# Mutating a nanobody against phosphoserine phosphatase

The target is phosphoserine phosphatase from Paenibacillus: MKPFAFLSDFDGTLSQRDFYHLMIDRFFPEWGNQFYQDWKKTKKINVEFLNIIFGKLNLTEEQLLDEIRKIPLTPGAIEFVNEVQARGGDFYIVSAGTSWYIERLLQVLEIPNVTVISMPAVHENGALRIAPDTANPFFSEVFGLDKRKVLEDIRGRYRTVLFAGDSEPDLEAAKAADIAFARGELRELLKRDGVSHVPVDDYHAISGYLNNNGWPE

The starting nanobody, numbered sequentially like the target, is: DVQLVESGGGLVQPGGSLRLSCAASGRITRFNPFGWFRQAPGKAREFVVAISGDGLKYDAVSLEGRFTISRDNAKNTVYLQINSLRPEDTAVYYCASERFGYGIIRQPEDSYDYWGQGTLVTVSS

Structure prediction before any mutation:
Amino acid sequence: MKPFAFLSDFDGTLSQRDFYHLMIDRFFPEWGNQFYQDWKKTKKINVEFLNIIFGKLNLTEEQLLDEIRKIPLTPGAIEFVNEVQARGGDFYIVSAGTSWYIERLLQVLEIPNVTVISMPAVHENGALRIAPDTANPFFSEVFGLDKRKVLEDIRGRYRTVLFAGDSEPDLEAAKAADIAFARGELRELLKRDGVSHVPVDDYHAISGYLNNNGWPE
Amino acid sequence: DVQLVESGGGLVQPGGSLRLSCAASGRITRFNPFGWFRQAPGKAREFVVAISGDGLKYDAVSLEGRFTISRDNAKNTVYLQINSLRPEDTAVYYCASERFGYGIIRQPEDSYDYWGQGTLVTVSS
């Protein structure tokens, strides 16, 4: 049994901004922002929403890679991934978006040995289309990926499972983790549900908490 | 629930080429990641190449680009092209996949859930 796993959401947690927001601001600032606001009135951000935004792209893979290089990472993110691994932990990225941009970012940054669990996408005709497998046991009709089922599936390999997230798709995984670190909306959701968590603004704060309170062994 | 069957191994001359196949069946889609590993006599099994669910390819730097992974989604089959074969490439070659069906899992070996039985490649000295 391994000492611990650290599971992190990507968009808005390991990165400062959702990739779809970056694409909206860059390529569809008027239409995309209005569409996002209208969508949120009655629906959750899900695979359908993402495929509408990413489906409007007209970018080569090389042009997409250029946009991926611009993804702003949360302060302390790279250092924290390295520290988790140096302490014998495994780092997982669990994302309701797509692996397509996450894996390419990890290659550009030369960050090895991070497991990414997210939906694949197809690049066709300048656009990205997320390809969910609805028969996959980790599929979520609401969010695309059931992060709690992922967490519970790997839990048996580790003495301790930690989780970091920022928003509603992270809620159930955060409830199931041994320690939950929360940014943004997730703080309010966990507080409302009476769930113990550590509010943080960045990965320096997460590292600081573990240094002060002990890293899992 | 998932079965992987390697084929295409055999005896080859140094400098030659060989293509191995991995036929996948069961609950497998074109988006499942696949890896090739090898195990030489008396050595640990080692990573060779992988392909992610979205087509991103990885290879072991020490193999100098001589090993290429590809897939044929219509046949549910993954291939390993081996070029410029050397006697040190003599090994049993294994195909592997993981059960998540999401994203990339490459190195380490314990990230893969399904394994074939292997196919032997022998490079004459």

All structures and binding effects here are model predictions, not experimental findings.

## Q107R

The binder's Q107, in CDR3, only grazes target N113. Does predicted binding drop with arginine there?

No, it holds about steady. The arginine rests against target T115, apparently adding little, so the starting design remains the parent sequence on which mutants are built.

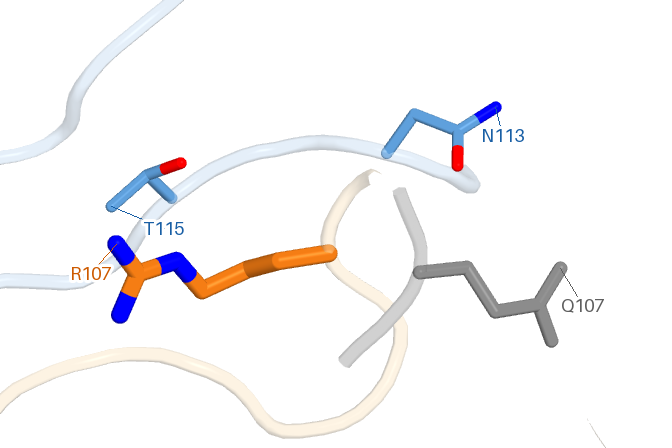
Q107R near target N113 and T115, with the old side chain gray, the new one orange and target residues blue. Here and below, any dashes link polar atoms that lie close in one sampled model; the text goes by what most predictions agree on, which may be fewer bonds.

## Y102S

The binder's Y102, in CDR3, lies against target I117, S118, M119, N136 and L145. How would a serine mutant fare against the parent sequence?

It is predicted to do worse. Serine merely brushes target E103 and V116, and binder R27 and Y58 lose contacts too. The broad ring probably fills a surface that a small side chain cannot cover.

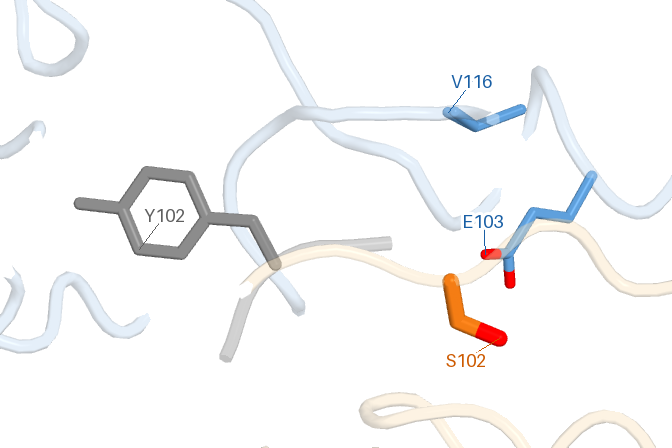
Y102S with target E103 and V116, the old binder overlaid on the new pose.

## G101L/I104S

In CDR3, binder G101 lightly touches target P120 and N136, while I104 skims target E103, T115 and V116. Is the modelled effect of G101L/I104S enhancing, neutral or detrimental?

It is neutral, and neither mutation is kept. The leucine finds no lasting contact, while the serine meets target V116 and hydrogen-bonds to its backbone. Both changes may be minor, or they may cancel.

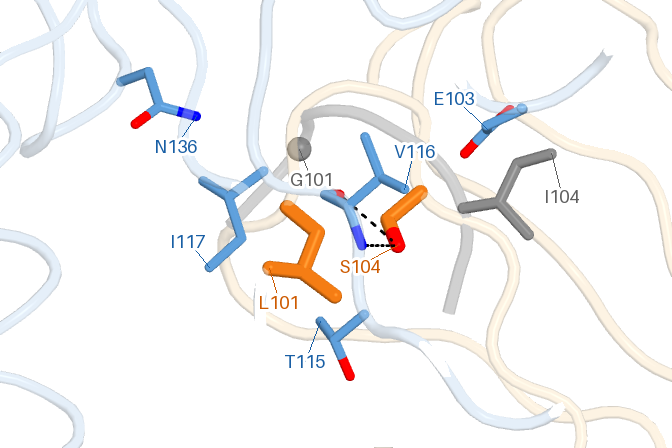
G101L/I104S with target E103, T115, V116, I117 and N136.

## D54S/Y58K

In CDR2, binder D54 contacts target W100 and P120, hydrogen-bonds to the W100 backbone and forms a salt bridge with R104. Binder Y58 leans on target Q107. Would D54S/Y58K outcompete the parent sequence?

No, it is predicted to lose. Serine stays against target W100 and hydrogen-bonds with S99, R104 and A121, but the salt bridge is gone and the lysine has no steady partner. Either loss could be responsible.

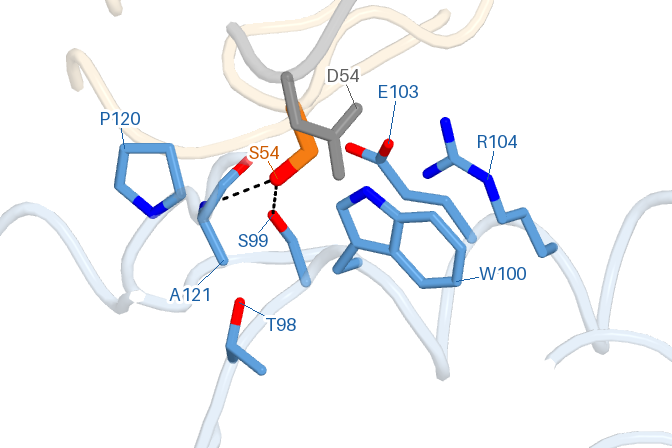
D54S with target S99, W100, E103, R104, P120 and A121.

## F31L

The binder's F31, in CDR1, sits on a nonpolar patch of target P120, V122 and A131. Does leucine make a stronger binder, a weaker one or no change?

The prediction is a far weaker binder. The model cannot place this mutant reliably, so its contacts are uncertain. Leucine is hydrophobic too, which suggests that the patch needs the flat ring in particular.

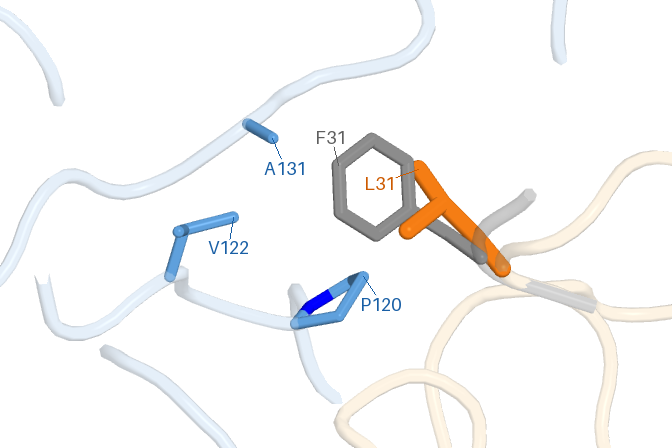
F31L with target P120, V122 and A131.

## G103I/I104V

Binder G103 makes a backbone hydrogen bond with target S118, and I104 has only glancing contact with target E103, T115 and V116. Does predicted binding fall with G103I/I104V?

No, it climbs, and this mutant becomes the parent sequence. Isoleucine just reaches target T115, V116 and I117. Valine settles against target E103 and V116, forming a backbone-to-backbone hydrogen bond with the latter. Both are beta-branched residues that favor extended backbones, which may suit pairing with this target strand, though their contributions cannot be separated.

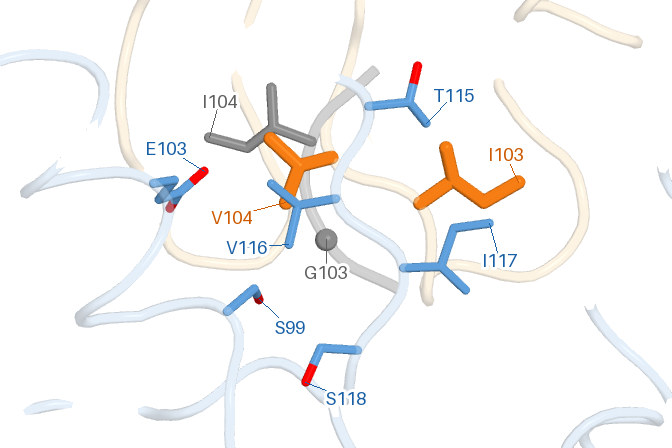
G103I/I104V with target E103, T115, V116, I117 and S118.

## L56F/R106K

Binder L56, in CDR2, rests on the target helix at E103, R104 and Q107. Binder R106, in CDR3, forms a salt bridge with target D90 and contacts N113 and T115. How would L56F/R106K compare with the parent sequence?

It is expected to be far worse. Phenylalanine touches the same three residues, but binder D54 loses several helix contacts, and the lysine only grazes target N113. The ring may crowd the helix, although the change at 106 could also contribute.

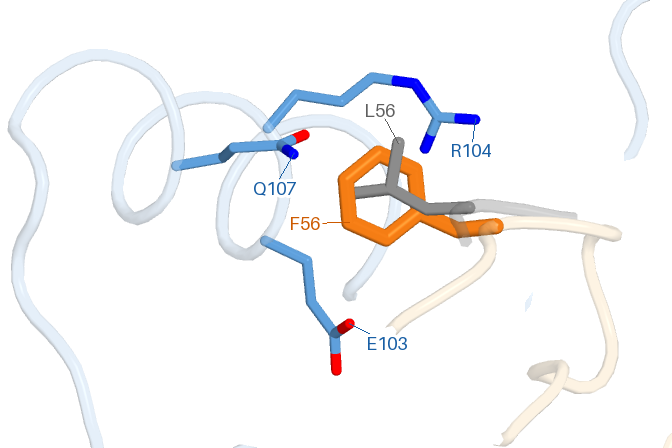
L56F with target E103, R104 and Q107.

## D54S/E98T

Binder D54 now touches target S99, W100, E103 and P120 and hydrogen-bonds with S99, R104 and A121, its negative charge close to that of E103. Binder E98, in CDR3, has no steady target contact. Does D54S/E98T enhance modelled affinity, harm it or leave it alone?

It enhances it, and both mutations are carried forward. Serine keeps contact with target W100 and hydrogen-bonds to E103 and R104, while threonine stays off the target. Relief of charge repulsion is a plausible reason. However, D54S also appeared in a losing mutant, with a different parent and partner, and neither comparison isolates it.

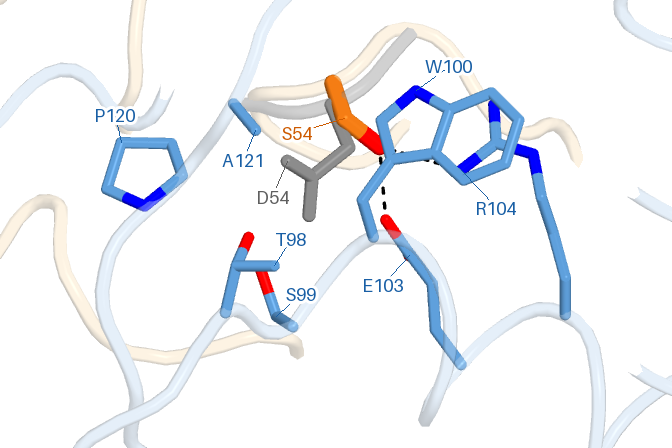
D54S with target S99, W100, E103, R104, P120 and A121.

## F31S

Binder F31 currently covers target P120 and A131. Would a serine mutant beat the parent sequence?

No, it would be expected to lose. Serine reaches only target P120. As with leucine, the missing ring is the likely cause, though the contacts do not explain why the penalty is milder here.

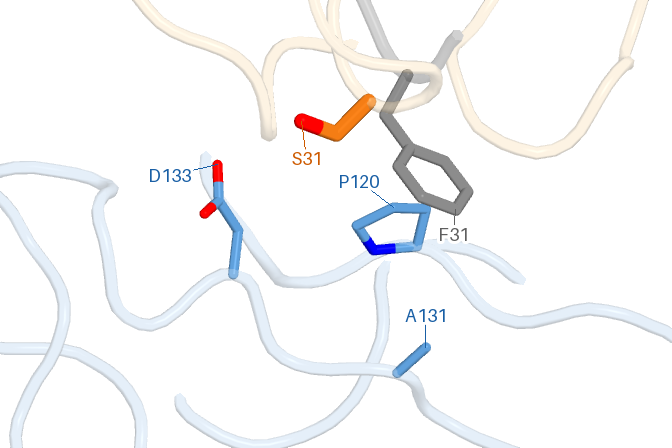
F31S with target P120, A131 and D133.

## L56G/Y58N

Binder L56 spans target E103, R104 and Q107, and Y58 now hydrogen-bonds to target E103. Is L56G/Y58N a stronger binder, a weaker one or unchanged?

It is computed to be weaker. Glycine scarcely reaches the helix, asparagine makes no lasting contact, and binder S54 loses its bonds to target E103 and R104. Shortening both side chains probably loosens CDR2 from the helix.

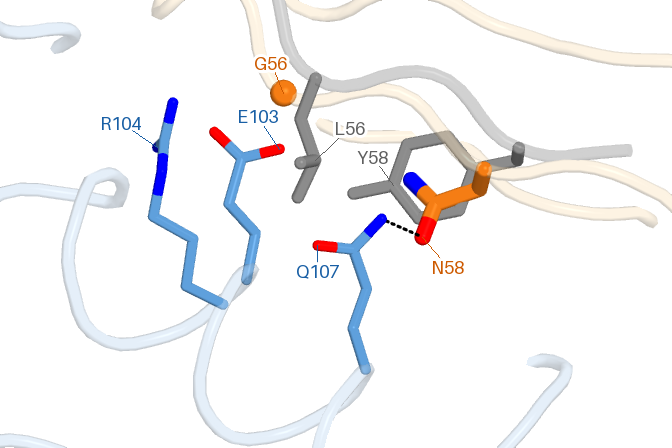
L56G/Y58N with target E103, R104 and Q107.

## I103S/R106L

Binder I103 brushes target T115, V116 and I117, while R106 now only skims target L106, Q107, I111, N113 and V114. Does predicted binding drop with I103S/R106L?

No, it stays about level, and the parent sequence is unchanged. Serine still brushes target T115 and V116 but not I117, and leucine has no steady contact. A tie like this can mean two minor changes or two opposing ones.

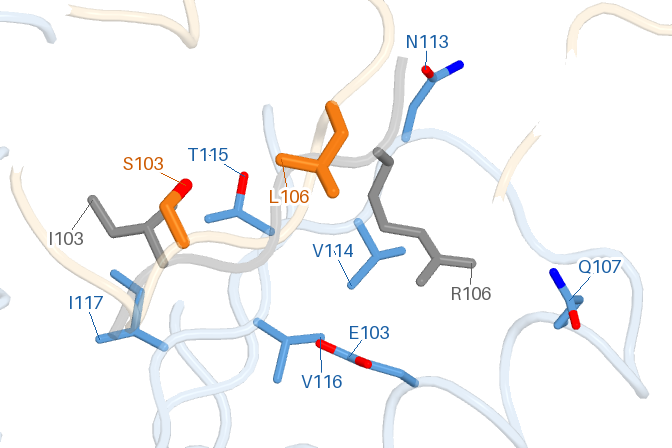
I103S/R106L with target Q107, N113, V114, T115, V116 and I117.

## R106L

Here binder R106, with its faint contacts around target N113 and V114, is replaced alone. How would R106L fare against the parent sequence?

It is predicted to do better, and it is kept. Leucine again has no steady target contact, and binder S54 shifts its hydrogen bonds to target S99 and A121, so the contacts offer no clear explanation. The comparison does suggest that I103S cancelled this gain in the previous mutant, favoring isoleucine at 103.

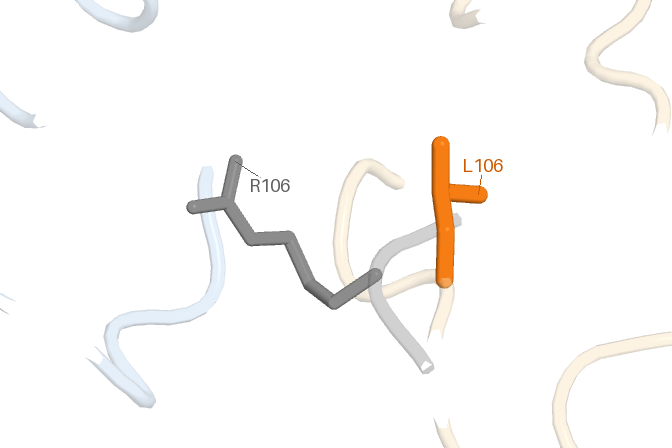
R106L, with the old binder overlaid on the new pose and no target residue close enough to draw.

## R30Y/Y102K

Binder R30, in CDR1, forms a salt bridge with target E124 but lies near the positive R129. Binder Y102 contacts target S118, M119, P120, D133, N136 and L145, hydrogen-bonding to the backbones of S118 and D133. Is R30Y/Y102K enhancing, neutral or detrimental to modelled affinity?

It is strongly detrimental. Neither new residue holds a contact, and the binder shifts its pose. Since Y102S alone also hurt, losing the tyrosine is the likelier cause, but R30Y may share the blame.

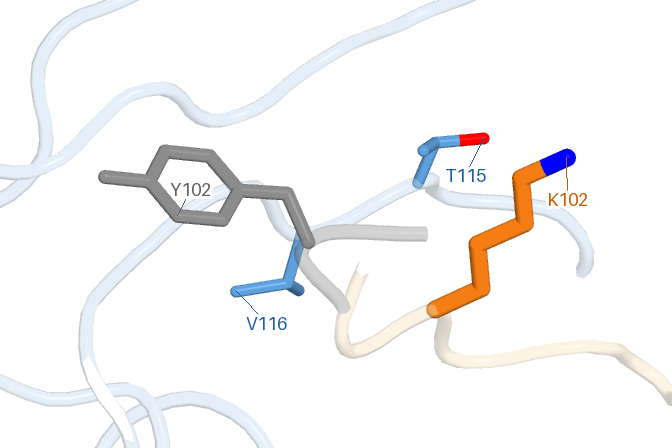
Y102K with target T115 and V116, the old binder overlaid on the new pose.

## L56R

Binder L56 still lies across target E103, R104 and Q107. Would arginine there outcompete the parent sequence?

No, it is predicted to lose by a wide margin. Arginine keeps those contacts and adds a hydrogen bond to target Q107, but brings positive charge beside target R104, and binder K57 loses its backbone bond to Q107. Repulsion may matter here. Together with the phenylalanine and glycine mutants, this suggests a site suited to a medium-sized, uncharged side chain.

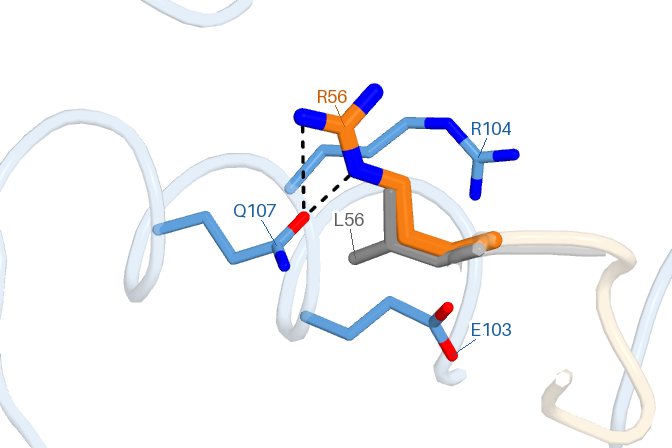
L56R with target E103, R104 and Q107.

## I105R

Binder I105, in CDR3, rests against target T115. Does arginine give a stronger binder, a weaker one or no change?

It gives a stronger binder in the prediction, and it is kept. Arginine also rests against target T115, while binder I103 gains firmer contact with target I117 and binder R30 no longer sits near target R129. No new salt bridge appears, so the benefit may come from a subtle reseating of the loop.

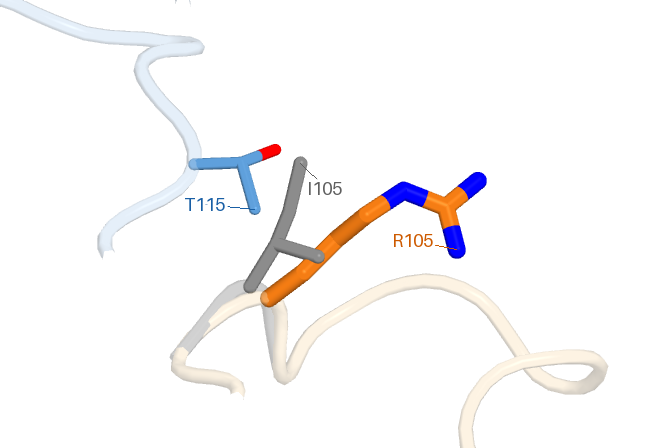
I105R with target T115.

## What this target wants from a binder

The best design carries D54S/E98T/G103I/I104V/I105R/R106L. It is predicted to bind far better than the start, with a confidently modelled interface.

Its sequence is: DVQLVESGGGLVQPGGSLRLSCAASGRITRFNPFGWFRQAPGKAREFVVAISGSGLKYDAVSLEGRFTISRDNAKNTVYLQINSLRPEDTAVYYCASTRFGYIVRLQPEDSYDYWGQGTLVTVSS

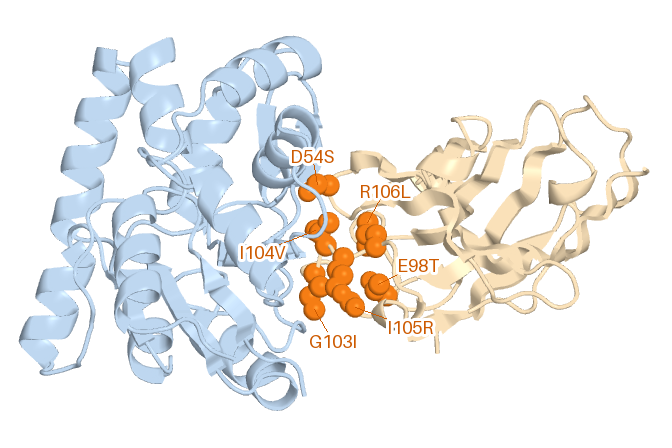
The final complex, with the target pale blue, the binder pale orange and side chains that differ from the start as orange spheres.

The predictions favor two aromatic anchors on the binder: F31 on target P120, V122 and A131, and Y102 among target S118, M119, P120, D133, N136 and L145. Every mutant that replaces either one does worse.

Along the target strand from T115 to I117, they favor branched hydrophobic residues at binder positions 103 and 104, with V104 pairing its backbone with target V116. Arginine is preferred over isoleucine at binder position 105 and leucine over arginine at 106, for reasons the contacts leave unclear.

Against the target helix from S99 to Q107, they favor leucine at binder position 56, flanked by the hydrogen-bonding S54 and Y58, though those two are only ever changed alongside other mutations. The changes to avoid are removing either aromatic anchor, stripping CDR2 of its reach to the helix, and placing bulk or positive charge at binder position 56, beside target R104.